Scientist: The target is a DUF968 domain-containing protein from Pseudomonadota, and the design is a 94-residue minibinder.

Target: MRYDRLEHKFVDDIPERLEPGFLYVSMRYATALHLCCCGCGREVVTPFSPAQWKLTFDGEAVSLNPSIGSWSLPCRSHYVIHNGRVIGAPSWTDSEIEYGQMRDKQARRAHYGTKSAPQRPLQRPEVAQPQVRKGWLGWLVDLFKDRW

Starting design: MALIKFNPDEYSDLLLELIDNVKGKPLTLTIEGVDDDDDEFLGIVIRSPDKKIIISQRVKDNGLRVRYNDTDSDKFKDVPVNPDNILALLLKDQ

Folding the sequences together gives this model.
């Protein structure tokens, strides 16, 4: 990866022009954006939803779960953002099976599954792919036009 | 407790302030989507060693609900939704 860290920025609105090496997190739009860590300059969108990404902030650094697989981009980058670090992930072979083809994503018995022993780890690339910069706002707005 | 509609700009500012209050402290903030009874929610969960605070925003109408429980408890308690109550929960050990 050309960038092995992302510095997070919590913002209301994500800037039109992204700077490489930053992860912009919009609470207003419930999503995060960054420039692909391979250095290709393409924008990567990671919405927060039950079927997509979860963000964790530990007071110092940000993690995203699951991994980010940009198979629709020419670079086909695959990495995990963990505590602000960009960690290259295996190709789609190992992680695909783990994700939810066998387990349902709604095993949200956080109550009972706090130990999470019966649930498998949520590390996988089965999630939504990055969007092209300009289009991401359009489809997000459509999703929220009656909600927000 | 019923969901309370909240001005979207005011909510965004509240969330940014909550994040500032988590910085540098032994707290964890998680942002995730949650399905509950056919409705999709955006959940903000703040955890400390002794309590968990959940702010849930219903996606369809931006209705808010705030709950907390102590780490050792299964029982959530509702909190009246306003910025001062939410911030007070974060800053006090309850």
């Amino acid at each position: 990866m050309r960038y092995d860290r992302l510095e997070h920025k919590f913002v209301d609105d994500i800037p039109e022009r992204l700077e490489p090496g930053f992860l912009y997190v919009s609470m207003r739009y419930a999503t995060a954006l960054h420039l692909c860590c391979c250095g290709c300059g393409r924008e990567v969108v990671t919405p927060f939803s039950p079927a997509q990404w979860k963000l964790t902030f530990d007071g110092e650094a940000v993690s995203l779960n699951p991994s980010i697989g940009s198979w629709s981009l020419p670079c086909r980058s695959h990495y995990v953002i963990h505590n602000g670090r960009v960690i290259g992930a295996p190709s789609w072979t190992d992680s695909e099976i783990e994700y939810g083809q066998m387990r349902d994503k709604q095993a949200r018995r956080a109550h009972y599954g706090t130990k999470s022993a019966p649930q498998r780890p949520l590390q996988r690339p089965e999630v939504a792919q990055p969007q092209v910069r300009k289009g991401w706002l359009g489809w997000l707005v459509d999703l929220f036009k009656d909600r927000w | 407790m019923a969901l309370i509609k909240f001005n979207p700009d005011e909510y965004s500012d509240l969330l940014l302030e909550l994040i500032d209050n988590v910085k540098g402290k032994p707290l964890t903030l998680t942002i995730e989507g949650v399905d509950d009874d056919d409705d999709e929610f955006l959940g903000i969960v703040i955890r400390s060693p002794d309590k968990k605070i959940i702010i849930s925003q219903r996606v369809k109408d931006n209705g808010l609900r705030v709950r907390y429980n102590d780490t050792d408890s299964d029982k959530f308690k509702d909190v009246p939704v306003n910025p001062d109550n939410i911030l007070a929960l974060l800053l006090k050990d309850q």

How does it sit?

Colleague: All structures and binding outcomes here come from prediction, not measurement. The binder's first helix lays Leu15, Leu16, Ile19 and Val22 over a hydrophobic patch formed by target Phe10, Met27 and Phe57. Its first strand pairs with a target strand, the backbones of binder Leu29 and Ile31 hydrogen-bonding to target Phe57 and Leu55.

Scientist: Binder Lys23 rests on target Phe57, and binder Glu40 on target Pro50. What about Lys23 to Asp with Glu40 to Asp?

Colleague: That is predicted to weaken binding greatly, leaving no reliable pose. The shorter side chains may not reach their partners, though either mutation could be responsible.

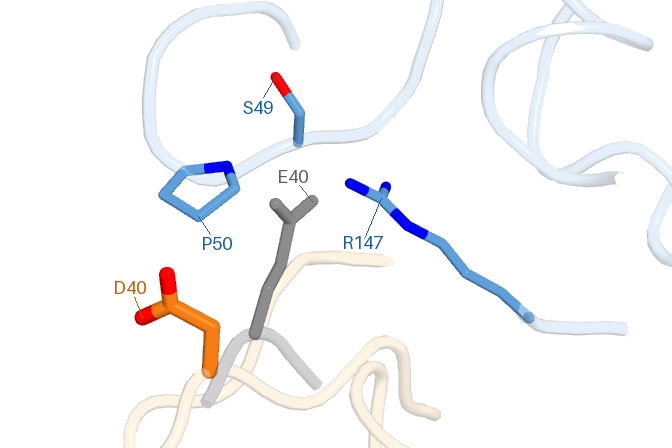
Binder Glu40 to Asp, overlaid on the parent pose near target Ser49, Pro50 and Arg147, with the old side chain gray, the new one orange and target residues blue. These views use one predicted model apiece and draw its polar contacts as dashes; only those that persist from model to model count as bonds in the text.

Scientist: Binder Ser12 hydrogen-bonds to target Asp12. Suppose we combine Ser12 to Asp with Lys23 to Asn?

Colleague: It is expected to hurt badly, again without a trustworthy pose. The facing aspartates would probably repel, but losing Lys23 may matter too.

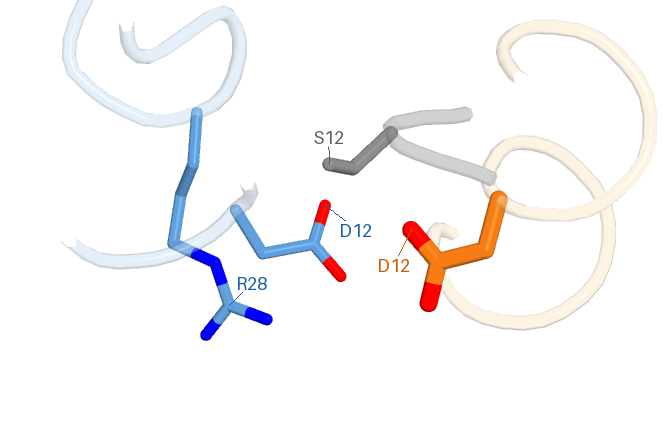
Binder Ser12 to Asp, overlaid on the parent pose near target Asp12 and Arg28.

Scientist: And Asp9 to Glu with Asp61 to Trp? Asp9 forms a salt bridge with target Arg28, while Asp61 has no lasting contact.

Colleague: The pair is predicted to be tolerated, without gain, so the parent sequence stays. The pose shifts and neither new residue holds the target, suggesting the bridge is dispensable.

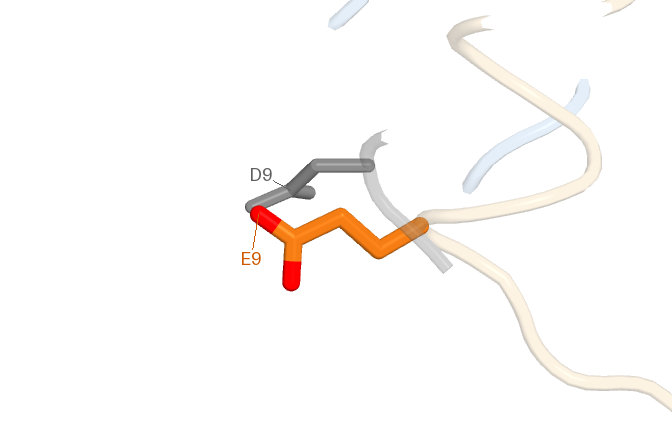
Binder Asp9 to Glu, with no target residue close enough to draw.

Scientist: Take Val34 to Asp and Val59 to Ile. Val34 grazes target Pro50, and Val59 makes no steady contact.

Colleague: The predicted damage is large. Their own contacts hardly change and don't explain it, but the binder shifts, and its Gly24 loses a backbone hydrogen bond to target Gly59.

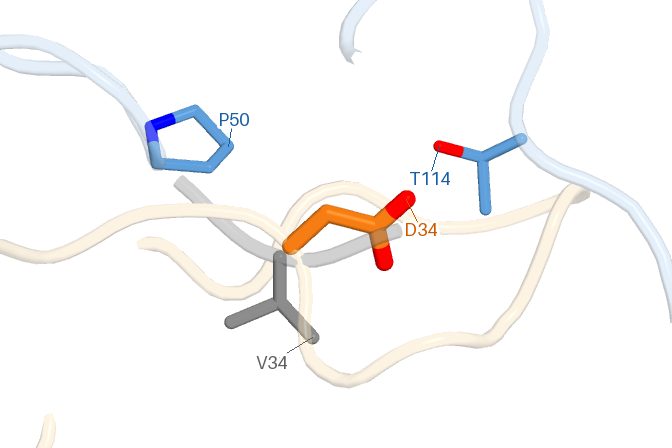
Binder Val34 to Asp near target Pro50 and Thr114.

Scientist: What if Asp9 to Glu comes with Asp74 to Glu, at a position that doesn't engage the target?

Colleague: Predicted binding stays about level. Glu9 only brushes target Arg28 in a shifted pose, another sign that the salt bridge contributes little.

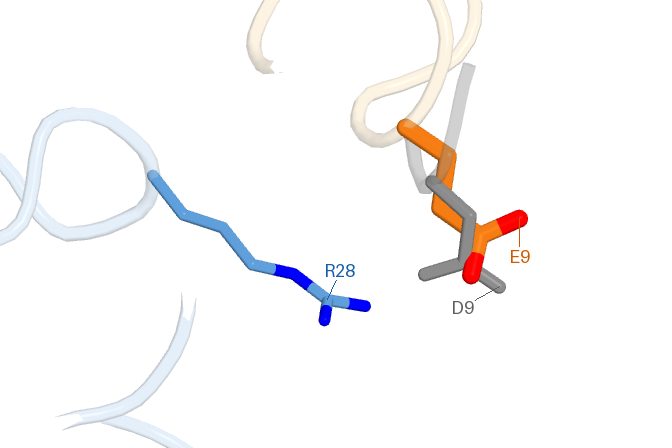
Binder Asp9 to Glu beside target Arg28.

Scientist: Binder Thr30 lies against target Lys54, and binder Lys60 has no regular partner. How do Thr30 to Ile and Lys60 to Asp fare?

Colleague: They are expected to hurt severely. Ile30 merely skims target Lys54, Leu55 and Thr56, and binder Gly24 loses its bond as the pose moves. A hydrophobic group may suit this polar spot poorly, though the charge reversal could also contribute.

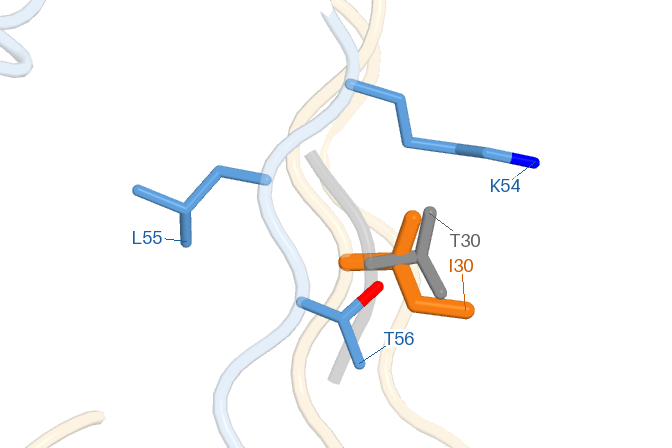
Binder Thr30 to Ile near target Lys54, Leu55 and Thr56.

Scientist: What about Thr30 to Asp with Leu29 to Met, where the backbone pairs with target Phe57?

Colleague: This design is predicted to strengthen binding and becomes the parent sequence. Met29 keeps the backbone bond, while Asp30 lies against target Lys54 and hydrogen-bonds to target Thr56. In the shifted pose, binder Gly33 gains a backbone bond to target Phe48, and binder Val34 meets target Tyr112. A carboxylate plausibly suits the lysine and threonine, but Met29 may share the credit.

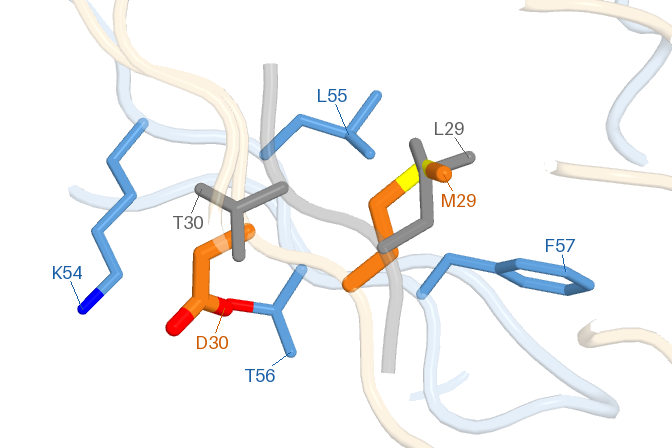
Binder Thr30 to Asp and Leu29 to Met beside target Lys54, Leu55, Thr56 and Phe57.

Scientist: From there, how about Ser12 to Thr and Met29 to Ile? Ser12 now touches target Arg28 as well as bonding to target Asp12.

Colleague: Binding is predicted to weaken. Thr12 touches target Asp12 without the hydrogen bond or the arginine contact. Ile29 keeps its backbone bond, but binder Gly24 loses its own, so the branched side chain may disturb the neighboring loop.

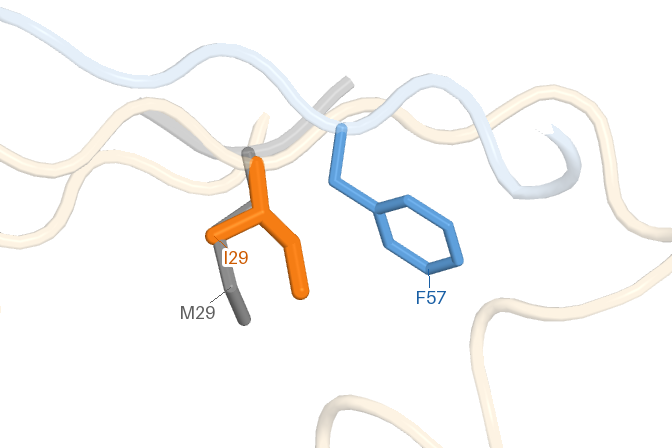
Binder Met29 to Ile beside target Phe57.

Scientist: Consider Lys25 to Ala with Glu40 to Arg. Lys25 brushes target Asp58 and Gly59, and Glu40 sits on target Pro50.

Colleague: That is predicted to be very damaging. Ala25 loses touch, Arg40 just grazes target Phe48 and Ser49, and the binder's helix sheds contacts with target Phe10 and Met27. Position 40 may need glutamate's length and charge together, though neither replacement comes alone.

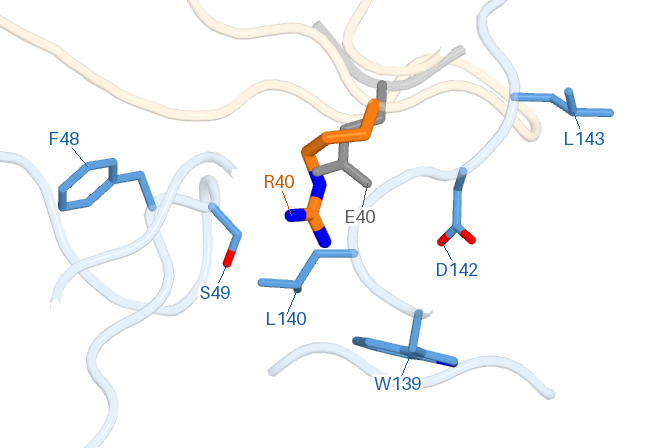
Binder Glu40 to Arg near target Phe48, Ser49, Trp139 and Leu143.

Scientist: And Gly24 to Gln with Lys52 to Leu? Gly24 bonds to the backbone of target Gly59, and Lys52 has no stable contact.

Colleague: Expect a steep fall in predicted binding, with no dependable pose. The loop may need a backbone shape that glycine adopts most easily.

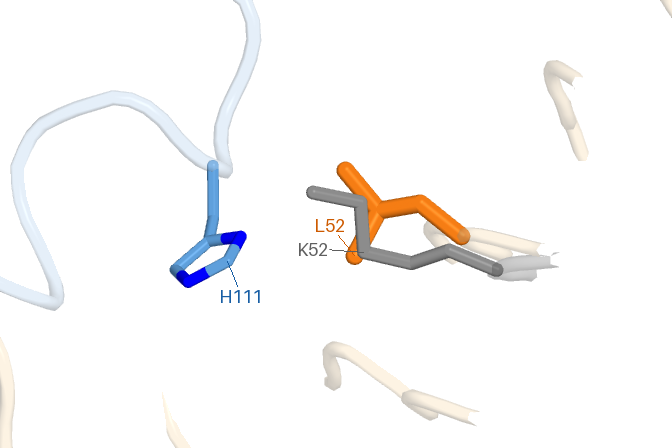
Binder Lys52 to Leu, overlaid on the parent pose near target His111.

Scientist: Suppose Lys52 to Thr accompanies Gly43 to Ala, where the glycine lightly touches target Tyr112.

Colleague: Both are predicted to be tolerated, with no gain. The pose moves, binder Val34, Val45 and Ile54 leave target Tyr112, and binder Met29 settles on target Phe57. Lys52 seems replaceable, which casts more suspicion on Gln24 in the previous design.

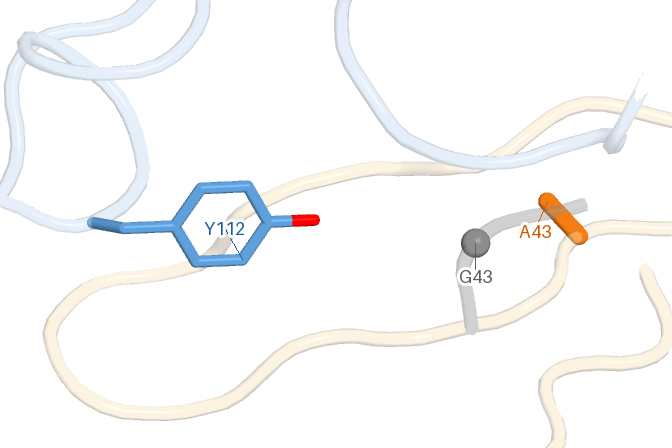
Binder Gly43 to Ala near target Tyr112.

Scientist: Binder Leu15 contacts target Met27, and binder Thr28 contacts target Asp58. What do Leu15 to Ile and Thr28 to Tyr do?

Colleague: They are expected to hurt. Both keep their partners, but binder Ile19 leaves target Met27 and binder Gly33 loses its backbone bond. The altered shapes may nudge the helix and strand out of place.

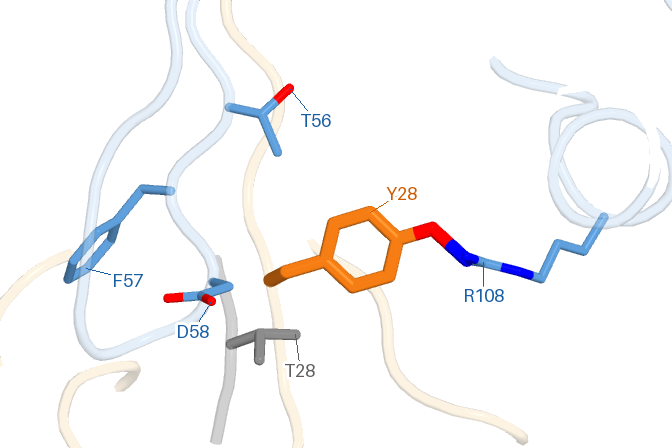
Binder Thr28 to Tyr near target Thr56, Phe57, Asp58 and Arg108.

Scientist: What about Gly43 to Ala with Asp36 to Glu? Asp36 skims target Thr114.

Colleague: No real change in binding is predicted. Neither new residue holds a contact, binder Gly33 loses its bond, and binder Val34 and Val45 again leave target Tyr112. Packing on that tyrosine looks optional.

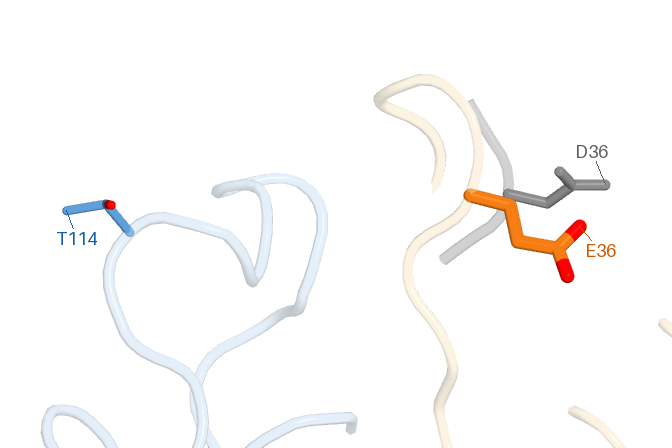
Binder Asp36 to Glu near target Thr114.

Scientist: Take Ser12 to Val and Val45 to Glu. Ser12 meets target Asp12 and Arg28, and Val45 rests on target Tyr112.

Colleague: The combination is predicted to be advantageous and becomes the parent sequence. Val12 nestles against both target residues without a hydrogen bond, and Glu45 has no lasting contact. Binder Asp13 also no longer sits near target Asp12. Snug packing and less repulsion may help, but the Thr12 design also relieves that repulsion, and neither mutation is isolated.

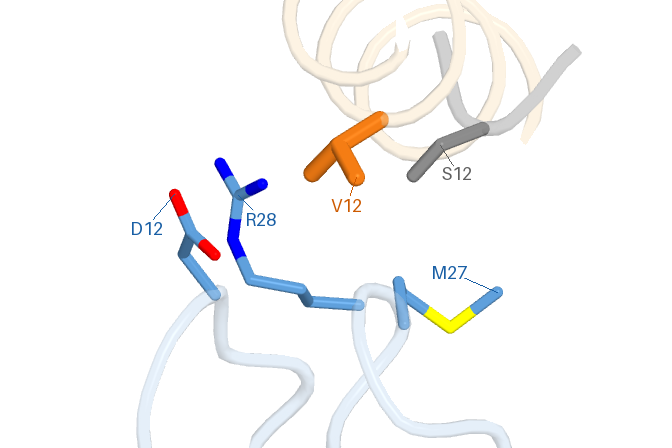
Binder Ser12 to Val near target Asp12, Met27 and Arg28.

Scientist: Neither binder Pro8 nor Tyr11 holds the target. How about Pro8 to Ile and Tyr11 to Met?

Colleague: The expected effect is neutral, so neither is kept. Ile8 brushes target Arg28 and Met11 stays clear, suggesting both are peripheral. New contacts from binder Asp36 to target Lys115 and binder Phe41 to target Thr114 bring no net benefit.

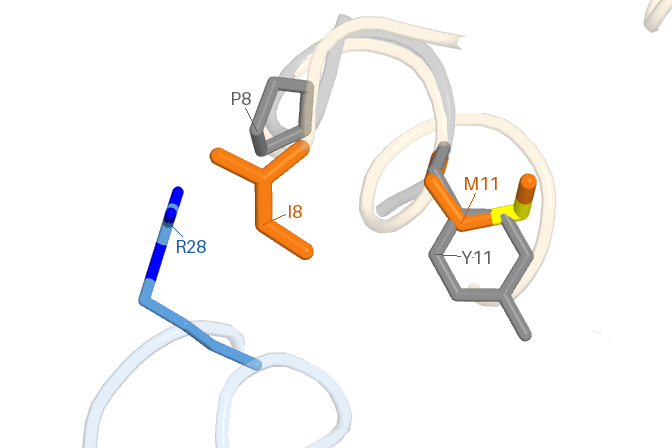
Binder Pro8 to Ile and Tyr11 to Met near target Arg28.

Scientist: And Val12 to Tyr with Val59 to Asp? Val12 lies on target Asp12 and Arg28, while Val59 grazes target Arg147.

Colleague: That is predicted to weaken binding sharply. Tyr12 hydrogen-bonds to target Asp12 and reaches target Met27, and Asp59 forms a salt bridge with target Arg147. Yet the pose shifts, pulling binder Ile31 off target Phe48 and binder Asp9 off target Arg28. The ring may be too bulky, or Val59 may support the fold, since both designs replacing it fare poorly.

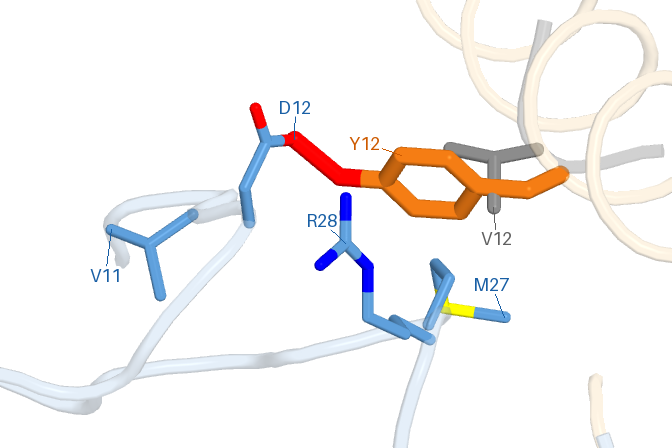
Binder Val12 to Tyr near target Val11, Asp12, Met27 and Arg28.

Scientist: Which design comes out best?

Colleague: The one carrying Ser12 to Val, Leu29 to Met, Thr30 to Asp and Val45 to Glu. It has a confidently modelled interface and is predicted to bind more strongly than the start.

Final design: MALIKFNPDEYVDLLLELIDNVKGKPLTMDIEGVDDDDDEFLGIEIRSPDKKIIISQRVKDNGLRVRYNDTDSDKFKDVPVNPDNILALLLKDQ

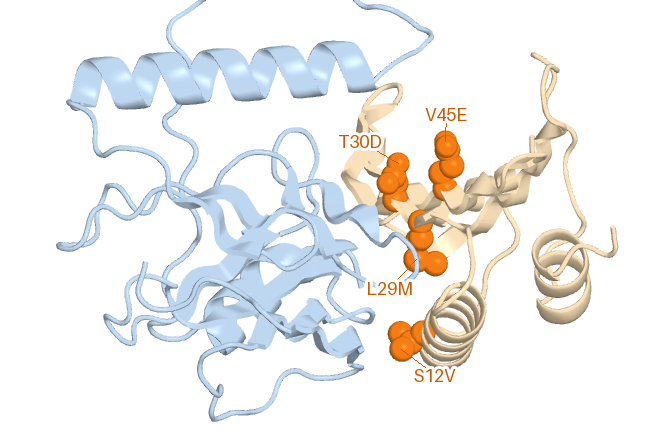
The final complex, with the target pale blue, the binder pale orange and the mutated side chains as orange spheres.

Scientist: So what does this target want?

Colleague: The predictions favor hydrophobic side chains at binder positions 15, 16, 19 and 22 over target Phe10, Met27 and Phe57, with compact valine at 12. They favor backbone pairing through binder Met29 and Ile31, the isoleucine also packing on target Met27, Phe48 and Leu55, and glycine at 24 in the preceding loop. Acids suit the target's basic residues: binder Asp30 forms a salt bridge with target Lys54, and binder Glu40 with target Arg147.

They disfavor acidic or bulky residues at binder position 12, isoleucine at 30, and replacing binder Lys23, Gly24, Glu40 or Val59. Because the mutations come in pairs, each single-position preference remains an inference.